# Mutating a minibinder against the ribonuclease P protein

The target was the ribonuclease P protein component from Ferriphaselus.

Target sequence: MLSFVHVVPRAAHVLPSKESLDFPGERRLRQRVEFNAVMVGKGLPNKCFVIYQRANEVGVSRLGIVASKRVMPTAVARNLAKRTVREAFRQLFPVECALDVVVRVRRPVRREAVAECRESLTQLFQAVQA

Starting binder sequence: SEEEKRRIREEYERILEEVQRRYASRLKQAYIRLARRRGDPRADRLLEEAFDLIVRLKEAYSLADDDPDEITRRDIRDLRRLARDIEDLLRRAQ

A model of the two together, with the target as the first chain:
């Protein structure tokens, strides 16, 4: 993992299980109180997202995603946005980083814009770790 | 027109300041009280509603701070509805 400032090396897994290819529950914020504790202040916005962060005592980075029906009325749109954010976080955010991260989606993630949205998330994830 | 956009933005910002002044602390305190009772089904339902109201407030601040020229009269109506929904939650969470 050499693409981030302050990157912490991840343990190498030669043949990850099917479960390690998914987004594991230990890497998710689950309860609304956890989301609210992270969502302090204005966050850092760009065109499509707002990112919030807070140090944690768990020792691994965790992700929460806010994808409201007001921004994305259909479940298909909300699920695409969540998948896009989860994949970017899984691939780009270091695991052994004691940060809770909440991404709030500001605009619908359209299927043809997934690559652009991933690039937008990359910039925010780098800014948060700086 | 630019004058109409300015009037809409100023009205929105005025209402948002009033919502902040009247409700922000009360909503935060209600949220803390509900969070202490997690596990109780009624408290959990109210906690979900309170969280959504907090998200709606953050969406309103983002609009005012980041996209003030995109504010519409519908946004003003939605903000007034948010104020009523916060008051309704605060009454039910007492």

All structures and changes in binding described here were predicted by computation, and none was checked by experiment.

## Design 1: D66E

In the binder's second helix, D66 rested against the target's R106 and formed a salt bridge with it. Lengthening it to glutamate was computed to be favorable, and this design became the incumbent, the best so far and the base for further mutations.

E66 lay against target residues P45 and R106, without the salt bridge in this model. The extra methylene may have helped by bringing the side chain within reach of the proline ring.

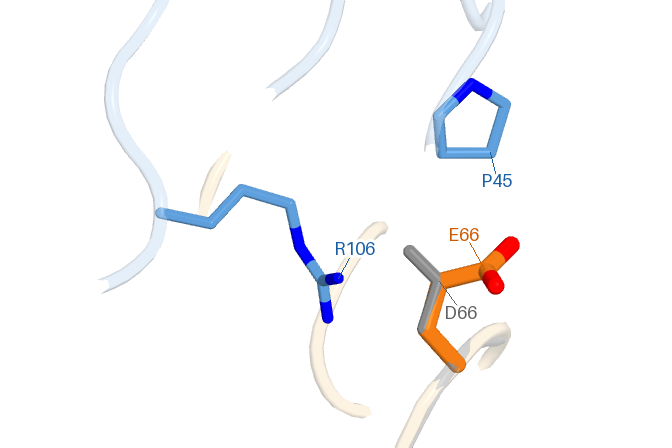
D66E near target P45 and R106, with the old binder laid onto the new pose, the old side chain gray, the new one orange and target residues blue. In every panel, a dashed line is a polar contact in that particular model; only those that persist from model to model count as bonds in the text.

## Design 2: K58N

Binder K58, also in the second helix, lay against target M39 and hydrogen-bonded to the backbone of M39 and G41. Asparagine in its place was computed to be strongly unfavorable.

No reliable binding pose emerged. Lysine carries a hydrogen-bond donor on a long hydrocarbon stem, and asparagine was probably too short to cover the methionine and reach the backbone.

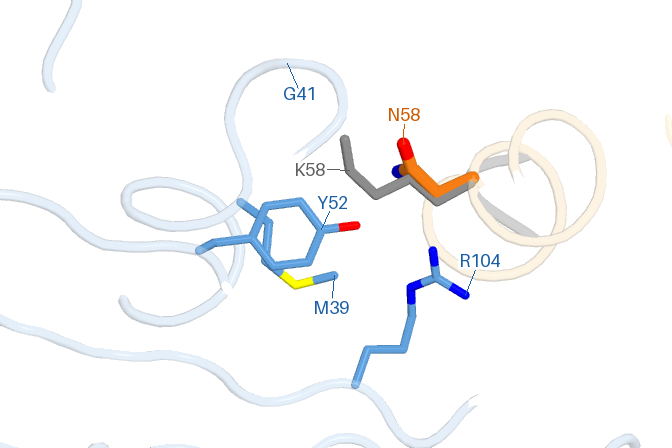
K58N overlaid on the incumbent's pose, with target M39, G41, Y52 and R104.

## Design 3: D44N and E48Q

Two acids in the binder's second helix became amides: D44, which had no consistent partner, and E48, which formed a salt bridge with target R32. The pair was computed to be highly unfavorable.

The binder could no longer be placed with confidence. Losing the charge opposite R32 is the simplest explanation, although D44N may have contributed.

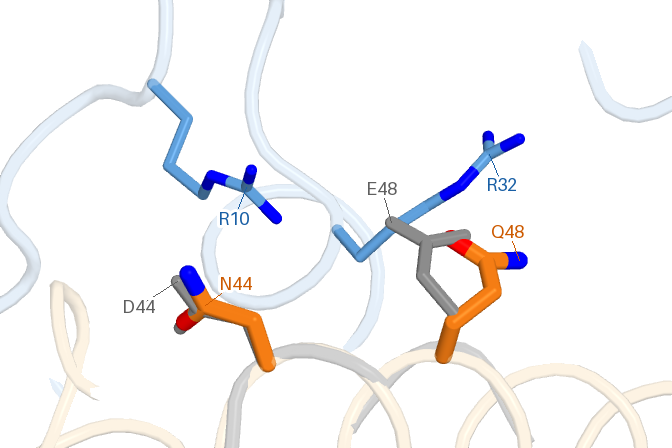
E48Q and D44N overlaid on the incumbent's pose, with target R10 and R32.

## Design 4: R38M and K58M

Methionine replaced both R38, in a binder loop, and K58. R38 had touched target Q31 and V33 in the starting model but had no stable contact in the incumbent, while K58 held target M39 and G41. This design was computed to be very unfavorable.

Its placement on the target was uncertain. Methionine keeps much of lysine's length but cannot donate its hydrogen bonds, a plausible cost that could not be separated from the loop mutation.

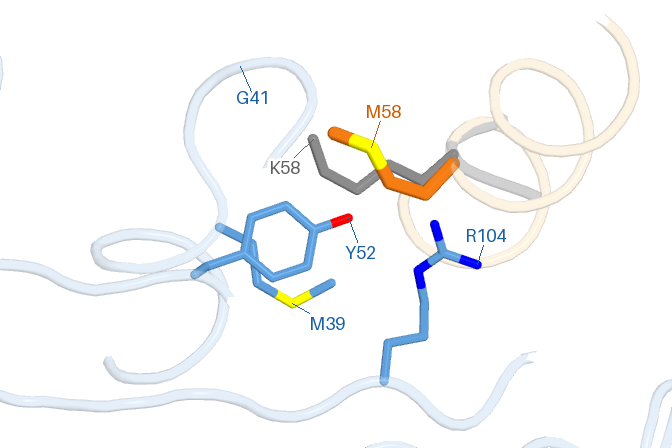
K58M superimposed on the incumbent's pose, beside target M39, G41, Y52 and R104.

## Design 5: R38T and R56Q

The binder's unengaged R38 became threonine, and R56 in the second helix, which leaned on target R70 despite their shared positive charge, became glutamine. Together, the mutations were computed to be strongly unfavorable.

There was no dependable pose to inspect. Any relief of charge repulsion was apparently outweighed, perhaps by lost packing against R70 or by the change in the loop.

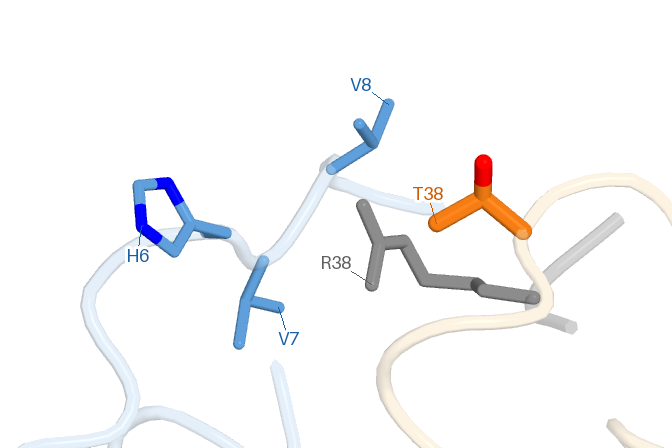
R38T overlaid on the incumbent's pose, with target H6, V7 and V8.

## Design 6: R38W

Binder R38, still without a regular partner on the target, was mutated alone. Tryptophan there was computed to be unfavorable by a wide margin.

No clear pose was found, and the incumbent's contacts did not explain why. Every design that removed this arginine fared badly, which hints at a role in the binder's own structure.

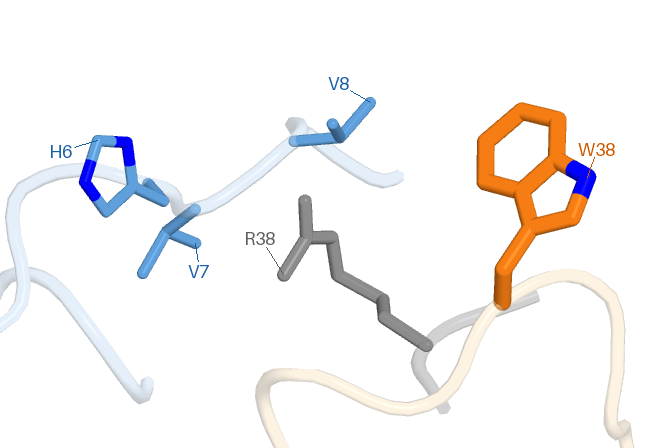
R38W superimposed on the incumbent's pose, with target H6, V7 and V8.

## Design 7: E59D and D65N

In the binder's second helix, E59 hydrogen-bonded to target S68 and paired with R70, while D65 formed a salt bridge with target K42. Shortening the first and neutralizing the second was computed to be highly unfavorable.

The prediction did not settle on a complex. Aspartate keeps glutamate's charge but may have fallen short of S68 and R70, though losing the K42 pairing could also have mattered.

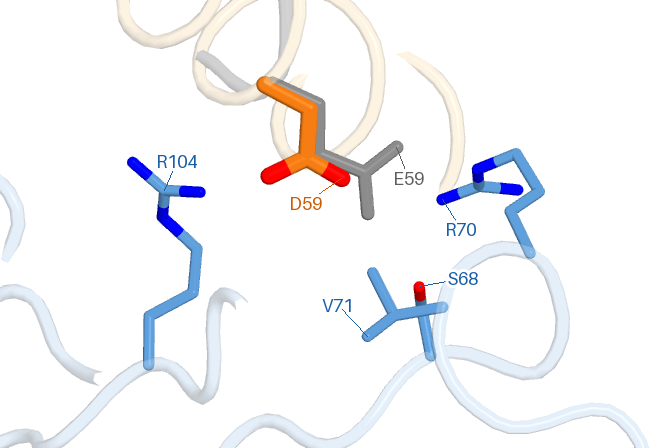
E59D overlaid on the incumbent's pose, with target S68, R70, V71 and R104.

## Design 8: Y31P

Y31, in the binder's first helix, sat against target V33 and N36 and hydrogen-bonded to the backbone of R32 and V33. Proline was computed to be roughly neutral, and the incumbent stayed.

P31 kept only the contact with N36. Since proline also tends to disrupt helices, the mild result suggests that tyrosine's hydrogen bonds brought little net benefit.

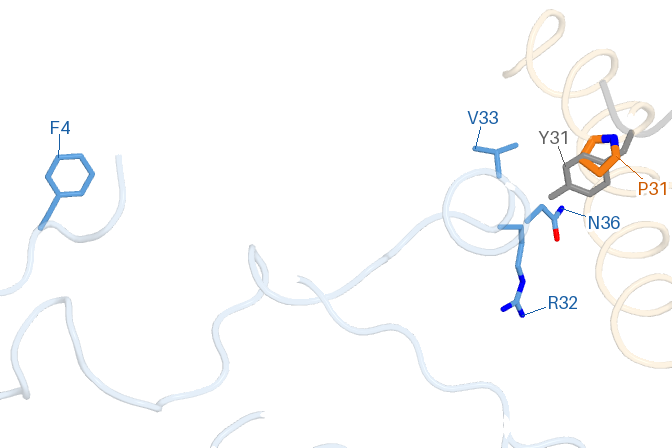
Y31P with target F4, R32, V33 and N36.

## Design 9: Y31F and S62D

Binder Y31 lost the hydroxyl it had offered to the target backbone at R32 and V33, and S62, a second-helix residue hydrogen-bonded to target R104, became aspartate. The combination was computed to be favorable and became the incumbent.

F31 nestled against target R32, V33 and N36. D62 formed salt bridges with target R104 and R106 and also packed against the latter, while binder F51 gained a contact with target V66. An acid suits neighboring arginines, and phenylalanine has no hydroxyl to strip of water, so either mutation could have helped.

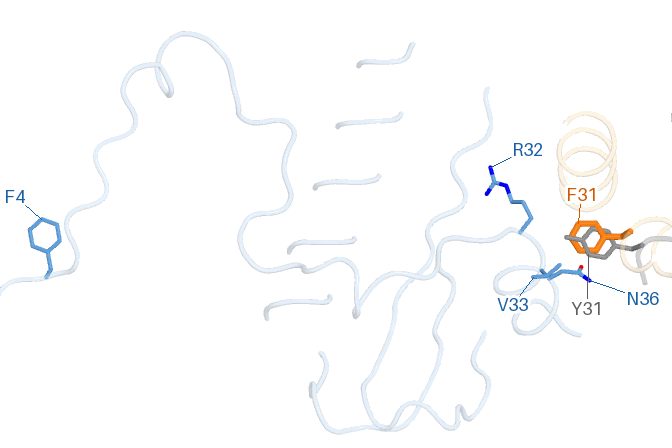
Y31F with target F4, R32, V33 and N36.

## Design 10: F31Y and E59D

Binder F31, lying against target R32, V33 and N36, reverted to tyrosine, and E59, the partner of target S68 and R70, was shortened again. The result was computed to be strongly unfavorable.

No trustworthy pose remained. Both designs containing E59D had fared poorly, consistent with a need for glutamate's reach, but neither isolated it, and here the tyrosine could have been responsible.

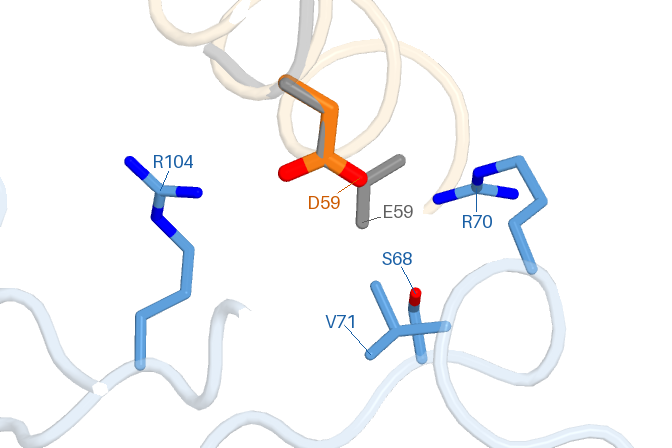
E59D superimposed on the incumbent's pose, beside target S68, R70, V71 and R104.

## Design 11: K58A

Alanine removed most of binder K58, the side chain that engaged target M39 and the backbone of G41. The truncation was computed to be unfavorable.

A58 only grazed target R104. The loss supports a role for lysine's length and amino group, although the contacts did not explain why alanine cost less than asparagine had.

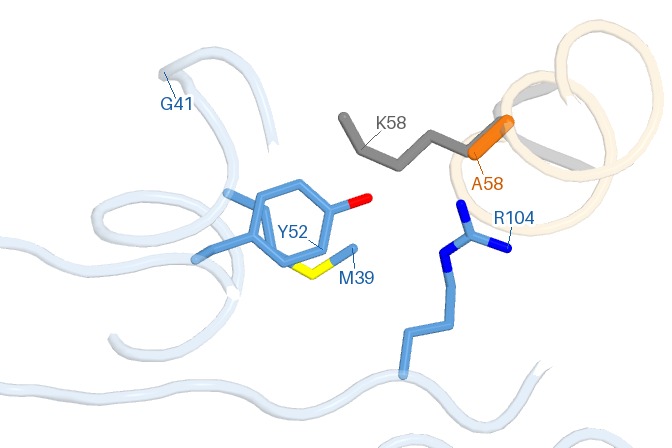
K58A with target M39, G41, Y52 and R104.

## Design 12: K28Q

K28, in the binder's first helix, had no lasting contact with the target. Glutamine there was computed to be favorable and was carried forward in a new incumbent.

Q28 hydrogen-bonded to target N36. Elsewhere, binder A35 came to rest on target V33, and binder K58 lost its bond to target G41. Amides can both donate and accept hydrogen bonds, which probably made glutamine a good match for N36. Removing a positive charge near this basic target may also have helped.

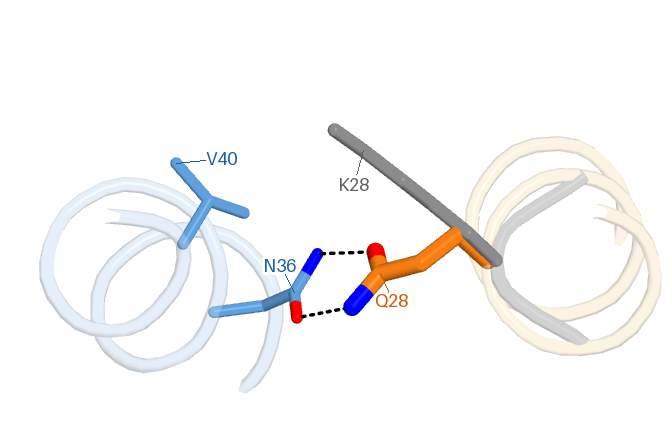
K28Q with target N36 and V40.

## Design 13: A35T and F51Y

Binder A35, in the first helix, touched target V33, and F51, in the second, lay against target R32, F35 and M39. Giving both a larger, hydroxyl-bearing side chain was computed to be unfavorable.

T35 and Y51 kept the same partners, so the contacts offered no explanation. One or both hydroxyls may have been poorly accommodated in these largely nonpolar surroundings.

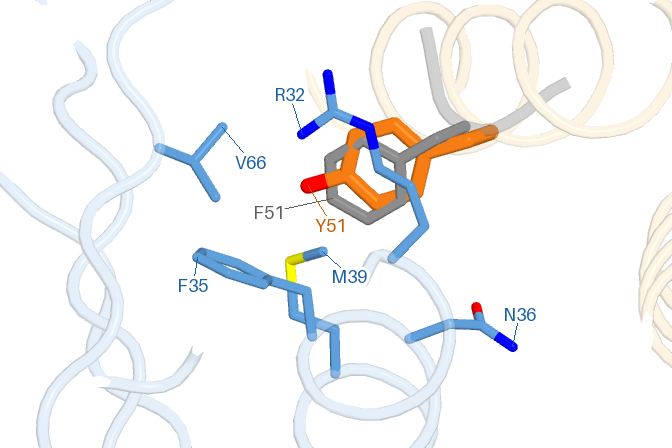
F51Y with target R32, F35, N36, M39 and V66.

## Design 14: D65K and E66H

At the end of the binder's second helix, D65 no longer had a steady partner, while E66 now both touched target R106 and formed a salt bridge with it. Replacing them with lysine and histidine was computed to be favorable, and this design took over as the incumbent.

K65 made no persistent contact, H66 lay against target P45 and R106, and E70 in the following binder loop gained a salt bridge with target R107. Histidine's flat ring may suit the proline and arginine surface, but an indirect effect of K65 could not be excluded.

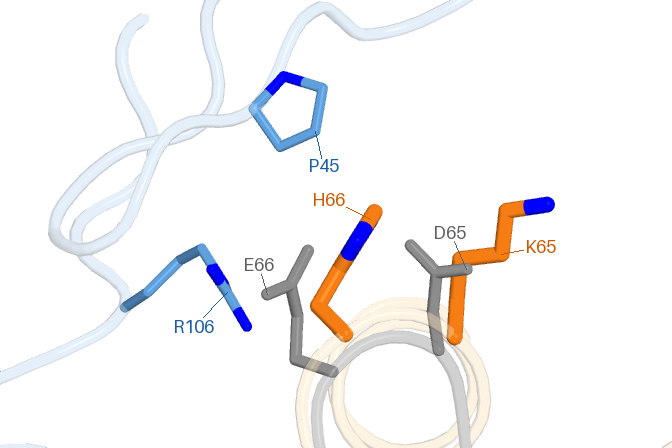
E66H and D65K with target P45 and R106.

## Design 15: E48R

Binder E48 lay along target R32 and formed a salt bridge with it. Reversing its charge was computed to be very unfavorable.

The binder adopted a different pose, in which R48 had no stable partner. Repulsion from R32 is a likely cause, and together with design 3 this points to a need for negative charge here.

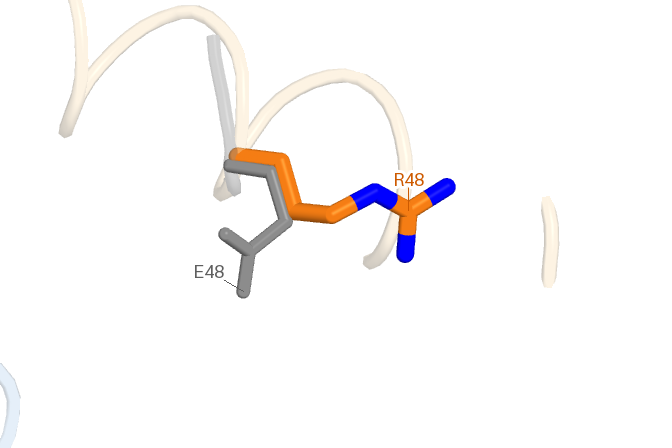
E48R with the old binder laid onto the new pose and no target residue near enough to draw.

## Design 16: F31Y

Binder F31, still against target R32, V33 and N36, returned to tyrosine with no accompanying mutation. Restoring the hydroxyl was computed to be strongly unfavorable.

No convincing pose was obtained. Tyrosine had been compatible with the early designs, so the penalty seems to have depended on the surrounding sequence. The mutations gathered since may have left the hydroxyl without room or a partner.

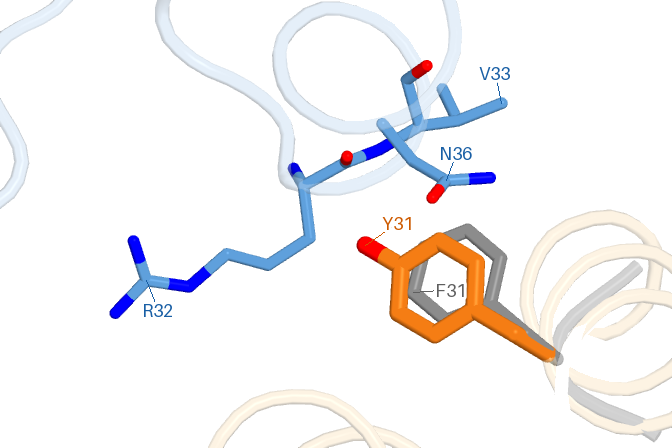
F31Y overlaid on the incumbent's pose, with target R32, V33 and N36.

## The final design and what the target wants

The best overall was design 14, with predicted binding far better than that of the starting binder. It differed from the start by K28Q, Y31F, S62D, D65K and D66H.

Final binder sequence: SEEEKRRIREEYERILEEVQRRYASRLQQAFIRLARRRGDPRADRLLEEAFDLIVRLKEAYDLAKHDPDEITRRDIRDLRRLARDIEDLLRRAQ

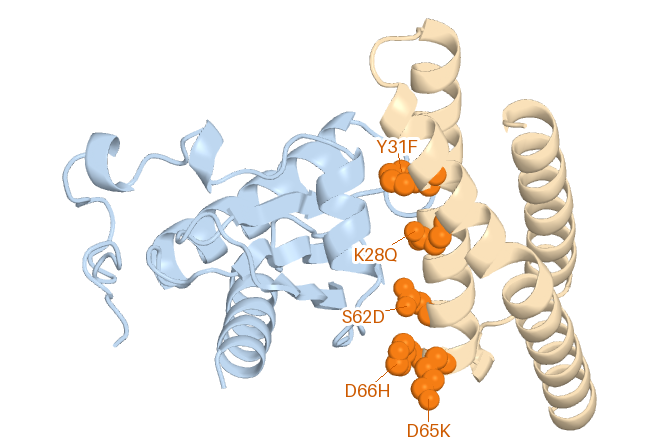
The final complex, with the target pale blue, the binder pale orange and side chains that differ from the start shown as orange spheres.

The predictions favored a binder that meets the target's arginines with well-placed acids: E48 opposite R32, D52 and E59 opposite R70, D62 opposite R104 and R106, D67 opposite R106 and R107, and E70 opposite R107. Placement seemed to matter more than total charge, since design 14 improved while shedding two acids. At binder position 66, the favored designs had a side chain that reached target P45 as well as R106.

Alongside these charges, the favored models had nonpolar packing, with binder F31 and A35 around target V33, binder F51 against target F35 and M39, and binder V55 against target V66. They also favored glutamine at binder position 28 to pair with target N36, and lysine at 58 to reach the backbone of target M39. Binder D52, V55, D67 and E70 were never mutated, so their roles rest on modelled contacts alone.

In the binder, the predictions argued against a positive charge at 48, a short side chain at 58, tyrosine at 31 in the final sequence, and replacing R38, however idle it looked. Shortening E59, replacing R56 and adding hydroxyls at 35 or 51 also appeared in unfavorable designs, but only in pairs of mutations, so those warnings are less certain.